Substitutions in a minibinder against a Pseudomonadota transposase

The binder, a 71-residue miniprotein, covered a surface of a Pseudomonadota transposase made up of β-strands, neighbouring loops and the start of a helix, where nonpolar side chains lay among charged ones. All structures and binding outcomes described here were computed, and none was measured experimentally.

Target sequence: MIGIGPGTRVMVATRPVDFRKGPDALAALVSADYGGDAFSGVIYVFRAKRADRIKLIWWDGTGLCLMAKRLEQGGFKWPSIQDGVMRLSAAQLGALLEGLDWRRVHGGRRPQAPQIAG

Starting binder sequence: DVHVDPEPDGFEVEAEDGEELKVSYDGSIRQRIGKNVRVTRLSDDRYRVTYRDRTYIYRVDRNTAVLISAN

This is the structural model for those sequences.
Amino acid sequence: MIGIGPGTRVMVATRPVDFRKGPDALAALVSADYGGDAFSGVIYVFRAKRADRIKLIWWDGTGLCLMAKRLEQGGFKWPSIQDGVMRLSAAQLGALLEGLDWRRVHGGRRPQAPQIAG
Amino acid sequence: DVHVDPEPDGFEVEAEDGEELKVSYDGSIRQRIGKNVRVTRLSDDRYRVTYRDRTYIYRVDRNTAVLISAN
């Protein structure tokens, strides 16, 4: 499980990216295109043109981590495409990762620790 | 850089130069384009991916691919 908590910062890149990019290329994209820092501990979330694919990268203090997920059925519910990145709460990220409507999540509750990393 | 993309019956590894492997979860290679990407199954769900001088350890199942370490 990635260590998602209420203080975790999550940023979603709203424009699709070429998923042929590996971890180093995605980290470079964070700084080049969004003015962020892939080594800050912020979780950066990327979408593919295919609606059923998602990638996350983050720095865990010792290494650059990456998770790619494929939904078994359906597609992720993405925010509207806009410039830059959009912030989500940790609970909203949990809903997004399950393919649920994260916009209906309004804080207070903790997502189940959705968690395979480790 | 490589990317690893899970599928129901295996996963795809694609290198930045366009080389490609389609790998079954038992570790066997179903398709190969190029010679520089190699995959070795380490355990039930862990795979070593090498591309030129780089080595990546991934945990992969039908829904997720998680980078465990990279050199």

In the starting model, binder residues 63 to 67 paired through backbone hydrogen bonds with the target strand running from Leu66 to Arg70. The binder's N-terminal segment lay against target residues Phe19 to Ala25 and reached target Arg53. Each variant was compared with the parent sequence, meaning the best design up to that point, and only beneficial changes were carried forward. Residues below belong to the binder unless assigned to the target.

Asp1Asn/Val2Gln/Val66Ala altered both contacting segments. Asp1 had hydrogen-bonded to the backbone of target Gly22, Asp24 and Ala25, Val2 had grazed target Gly22 and Pro23, and Val66 had rested on target Met67. Predicted binding was much weaker, and no reliable complex emerged. A carboxylate suits the exposed amides at the start of a helix, so losing that charge may have mattered, although the substitutions were not separated.

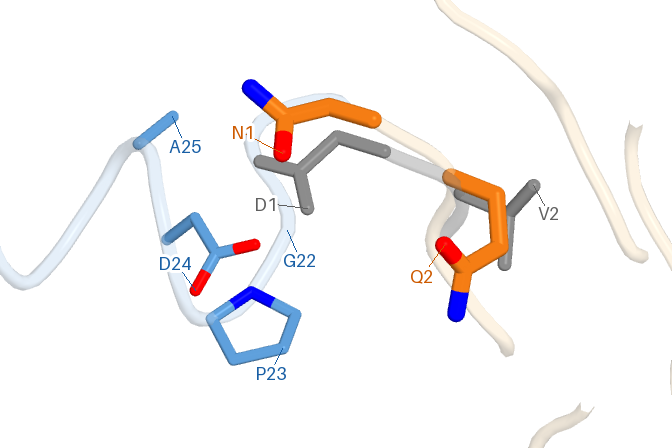
Asp1Asn and Val2Gln are shown near target Gly22 to Ala25, with old side chains in gray, new ones in orange and target residues in blue. Only one of the repeated predictions is pictured each time, with dashes for its possible hydrogen bonds; the discussion ignores those that don't recur across predictions.

Tyr25Phe/Gln31His/Thr40Arg changed a loop residue and two strand residues, none in steady contact with the target. The combination was predicted to be beneficial and became the parent sequence. The new residues also stayed off the interface, but His3 gained a hydrogen bond to the backbone of target Arg20, and the Asp5 salt bridge moved from target Arg53 to Lys55. No contact at the substituted sites explained the gain.

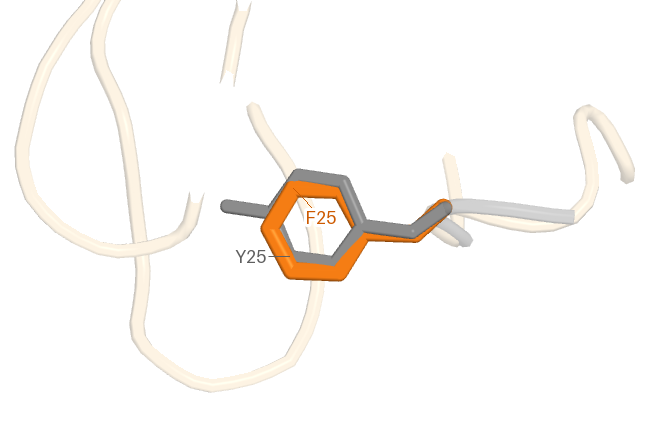
Tyr25Phe is shown, with no target residue near enough to be drawn.

Glu14Phe replaced a second-strand residue that lay against target Arg20. Predicted binding was weaker. Phe14 found no lasting partner, and Asp5 lost its salt bridge to target Lys55. An acidic side chain probably suited the neighbouring arginine better than an aromatic ring did.

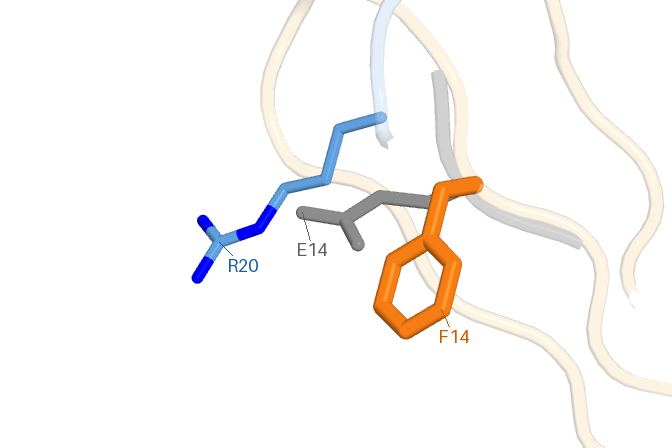
Glu14Phe is shown with target Arg20.

Arg62Asp reversed the charge of a loop residue that formed a salt bridge with target Glu72 and a backbone hydrogen bond with the like-charged target Arg70. The substitution was predicted to be deleterious. The backbone bond survived, but Asp62 sat near the negative target Glu72, and Asn63 lost its side-chain hydrogen bonds to target Arg70 and Glu72. Charge repulsion likely unsettled the loop.

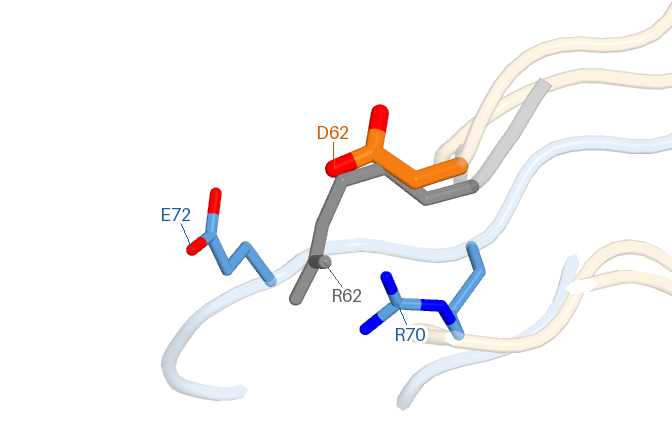
Arg62Asp is shown with target Arg70 and Glu72.

Asn63Asp affected the adjacent loop residue, which paired backbones with target Arg70 and used its side chain to bond to that backbone and to target Glu72. Modelled binding weakened. Asp63 kept the pairing and gained a salt bridge with target Arg70, but lost the side-chain hydrogen bonds and lay close to target Glu72. The amide's ability to donate hydrogen bonds appeared to be worth more than the new ion pair.

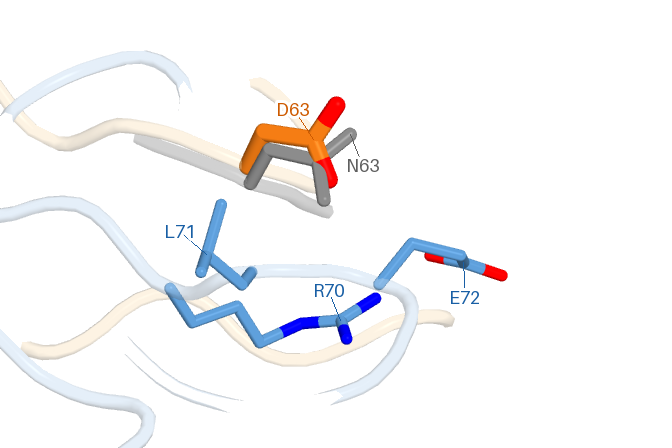
Asn63Asp is shown beside target Arg70, Leu71 and Glu72.

Ala65Gly removed the methyl group from a strand residue whose backbone paired with target Ala68. It was predicted to be strongly deleterious, and the binder could not be placed with confidence. Glycine can make the same backbone bonds, so its flexibility and low strand propensity were the likelier cause.

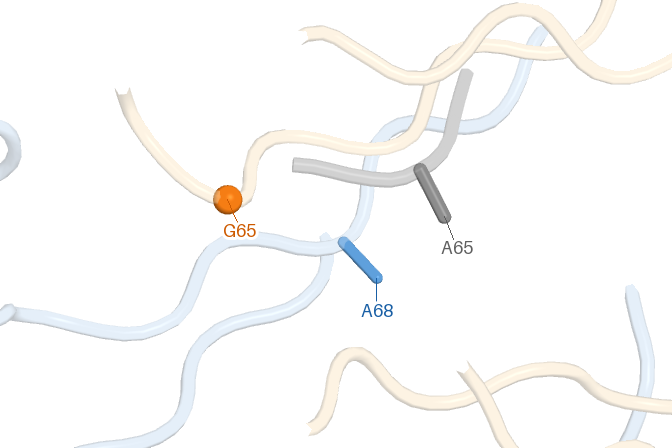
Ala65Gly is shown near target Ala68, with the variant laid onto the earlier design's pose.

Asp1Phe/Val4Met/Pro6Gln changed the N-terminal segment, where Asp1 engaged the start of the target helix, Val4 brushed target Ala68 and the Pro6 backbone bonded to target Arg53. Predicted binding fell sharply, leaving no dependable bound arrangement. Loss of the Asp1 hydrogen bonds was again plausible, but the other substitutions could have contributed.

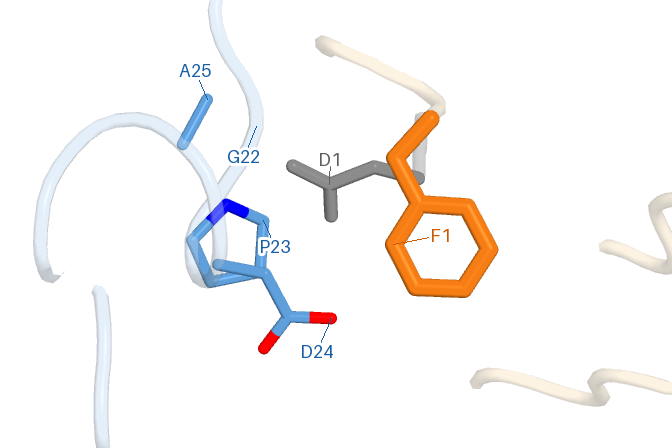
Asp1Phe is shown near target Gly22 to Ala25, with the variant superimposed on the earlier design's pose.

Arg62Tyr put a neutral aromatic residue in place of the arginine paired with target Glu72. The predicted effect was strongly deleterious. Tyr62 retained only the backbone bond to target Arg70, and Asn63 again lost its side-chain hydrogen bonds. Since a neutral replacement also fared poorly, repulsion alone could not account for this position; the arginine's salt bridge probably helped to position the loop.

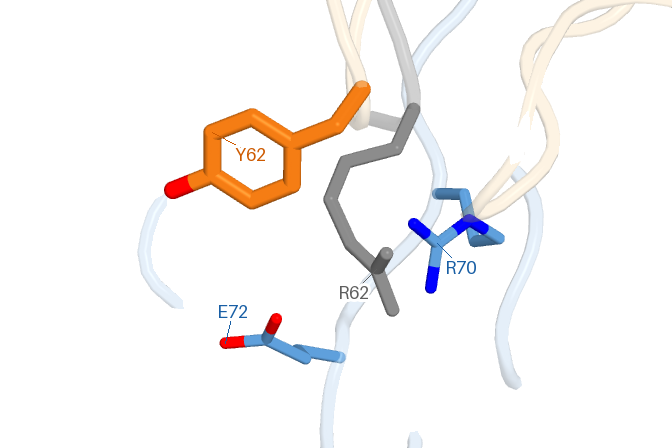
Arg62Tyr is shown with target Arg70 and Glu72.

In His3Phe/Glu7Ala/Leu67Tyr, all three sites lay in strands. His3 had contacted target Phe19 and Arg20, Glu7 had formed a salt bridge with target Arg53, and Leu67 had covered target Pro23 and Leu66. Binding was predicted to be weaker. Phe3 lay along target Arg20 to Gly22 without hydrogen bonding, Ala7 only grazed target Arg70, and Tyr67 additionally reached target Leu64. The lost polar contacts, including the Asp5 bridge to target Lys55, may have outweighed the added packing.

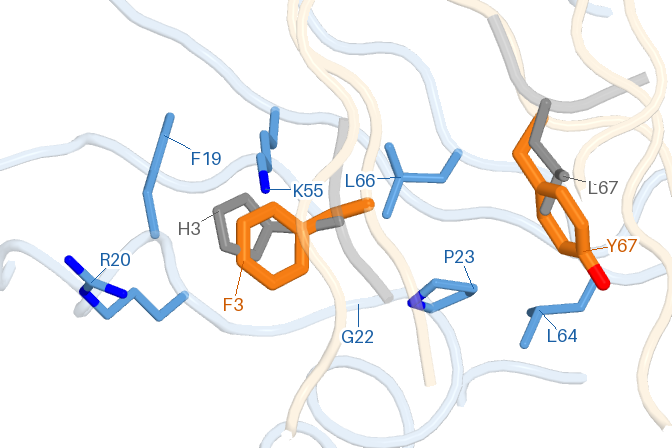
His3Phe and Leu67Tyr are shown among target residues including Phe19, Arg20, Pro23, Leu64 and Leu66.

Asp5Met replaced the first-strand residue that formed the salt bridge with target Lys55. Predicted binding was stronger, and the variant became the parent sequence. Met5 nestled against target Phe19, Arg53 and Ala68, while His3 gained a hydrogen bond to target Lys55 and lost the one to target Arg20. Pro6 and Glu7 gave up their bonds to target Arg53, suggesting that filling this partly nonpolar patch more than compensated.

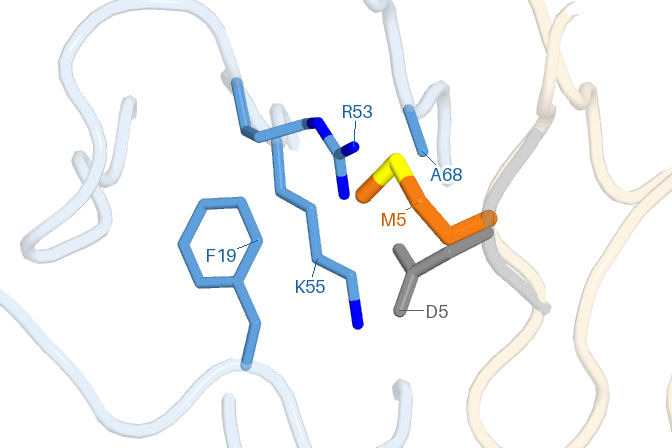
Asp5Met is shown with target Phe19, Arg53, Lys55 and Ala68.

Glu14Phe was then made in the new parent sequence, where Glu14 both lay against target Arg20 and formed a salt bridge with it. It was again predicted to be deleterious. Phe14 kept the packing but not the ion pair, which was the probable cost. A new His3 contact with target Lys55 and a restored Glu7 bridge to target Arg53 did not offset it.

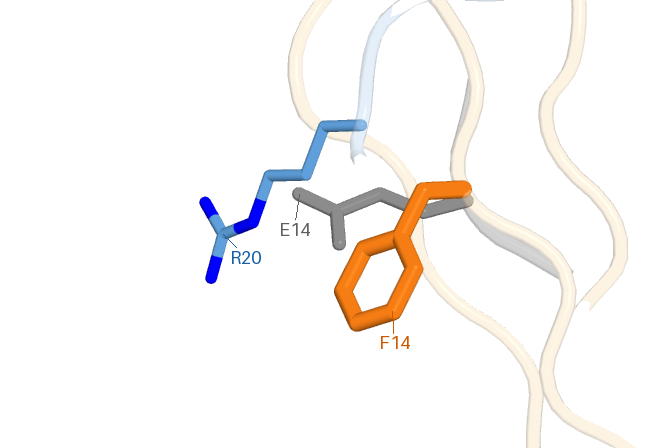
Glu14Phe is shown next to target Arg20.

Leu67Ile exchanged isomers at the strand position that covered target Pro23 and Leu66 and paired with the latter's backbone. Computed binding was weaker. The contacts were unchanged and did not explain the result, although a β-branched side chain may have fitted less closely.

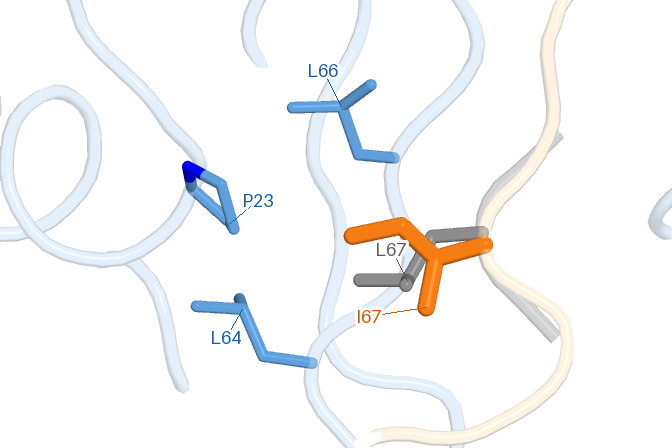
Leu67Ile is shown with target Pro23, Leu64 and Leu66.

His3Leu/Met5Tyr/Asn63Glu replaced the histidine bonded to target Phe19 and Lys55, the methionine lying on target Phe19, Arg53 and Ala68, and the asparagine bonded to target Arg70 and Glu72. The set was predicted to be highly deleterious, and no well-defined complex was obtained. Lost hydrogen bonds, crowding at position 5 or repulsion from target Glu72 could each have played a part.

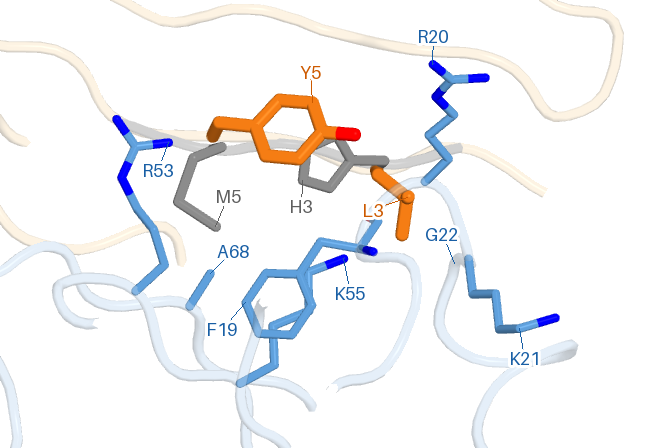
His3Leu and Met5Tyr are shown near target Phe19 to Gly22, Arg53, Lys55 and Ala68, with the variant overlaid on the earlier design's pose.

His3Ser shortened the first-strand side chain that touched target Phe19 and Arg20 and hydrogen-bonded to target Lys55 and the Phe19 backbone. Predicted binding was much stronger, and this variant became the parent sequence. Ser3 preserved the hydrogen bonds and the contact with target Arg20, although neither it nor Met5 now packed against target Phe19. A small hydroxyl probably satisfied the same partners with less crowding.

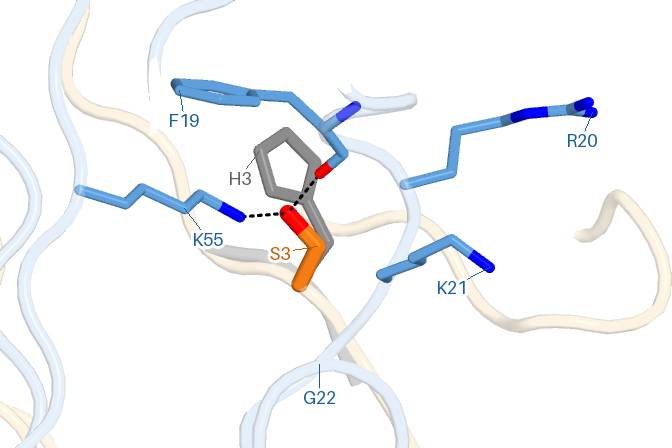
His3Ser is shown with target Phe19 to Gly22 and Lys55.

Pro6Gly removed a first-strand ring that only skimmed target Ala68 and Arg70. It was predicted to be deleterious. Gly6 gained a backbone hydrogen bond to target Arg70, so the penalty more likely came from lost rigidity than from lost contact.

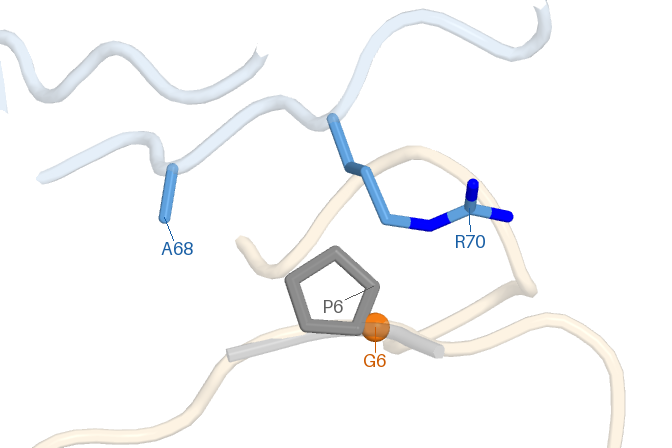
Pro6Gly is shown with target Ala68 and Arg70.

Met5Val altered the side chain that now rested on target Arg53, Ala68 and Arg70. Predicted binding declined. Val5 made only glancing contact with target Phe19, Arg53 and Lys55, although Glu7 regained its bridge to target Arg53. Valine appeared too short to fill the patch.

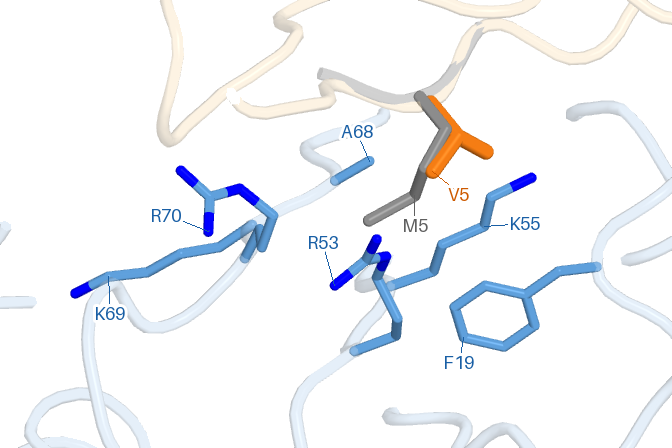
Met5Val is shown with target Phe19, Arg53, Lys55 and Ala68 to Arg70.

Ser3Phe/Glu14Phe/Tyr58Trp changed the serine bonded to target Phe19 and Lys55, the glutamate against target Arg20, and a strand tyrosine that lightly touched target Pro23 and Leu66. Binding was predicted to be much weaker. Phe3 contacted target Phe19, Lys55, Leu66 and Ala68 without hydrogen bonding, Phe14 stayed on target Arg20, Trp58 met target Leu66, and Glu7 bridged to target Arg53. Losing the serine's bonds may have compounded the cost of Glu14Phe, but the individual shares were unresolved.

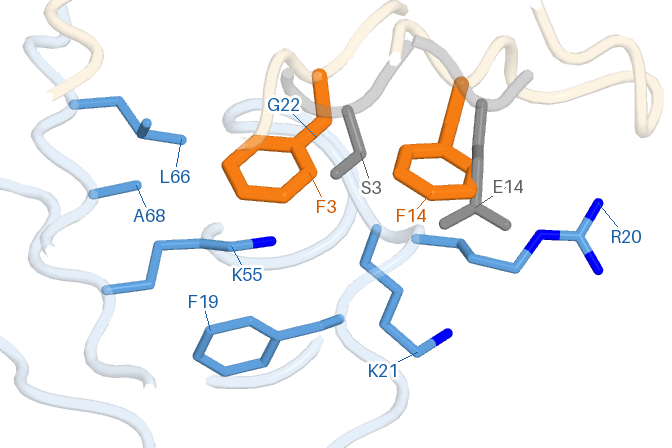
Ser3Phe and Glu14Phe are shown with target Phe19 to Gly22, Lys55, Leu66 and Ala68.

The best design overall carried His3Ser/Asp5Met/Tyr25Phe/Gln31His/Thr40Arg. Its interface was modelled with confidence, and its predicted binding was much stronger than that of the starting design.

Final binder sequence: DVSVMPEPDGFEVEAEDGEELKVSFDGSIRHRIGKNVRVRRLSDDRYRVTYRDRTYIYRVDRNTAVLISAN

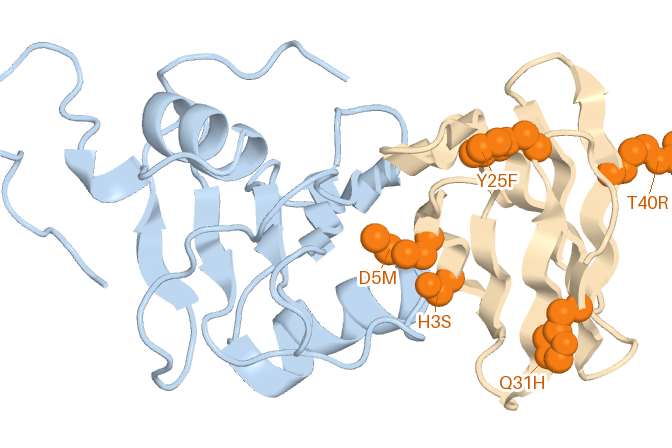
The final complex is shown with the target in pale blue, the binder in pale orange and side chains that differ from the start as orange spheres.

The predictions favored a binder whose residues 63 to 67 paired with the target strand, with alanine over glycine at 65 and leucine over isoleucine at 67. They favored Arg62 and the neutral amide of Asn63 facing target Glu72, and Glu14 beside target Arg20. In the first strand, they preferred a small hydrogen-bonding residue at 3, a long, flexible nonpolar residue at 5 and proline over glycine at 6. Asp1 at the start of the target helix seemed worth keeping, although it was never changed alone. The changes to avoid were glycine in the contacting strands, acidic residues near target Glu72, and aromatic rings in place of side chains that made hydrogen bonds or salt bridges with the target.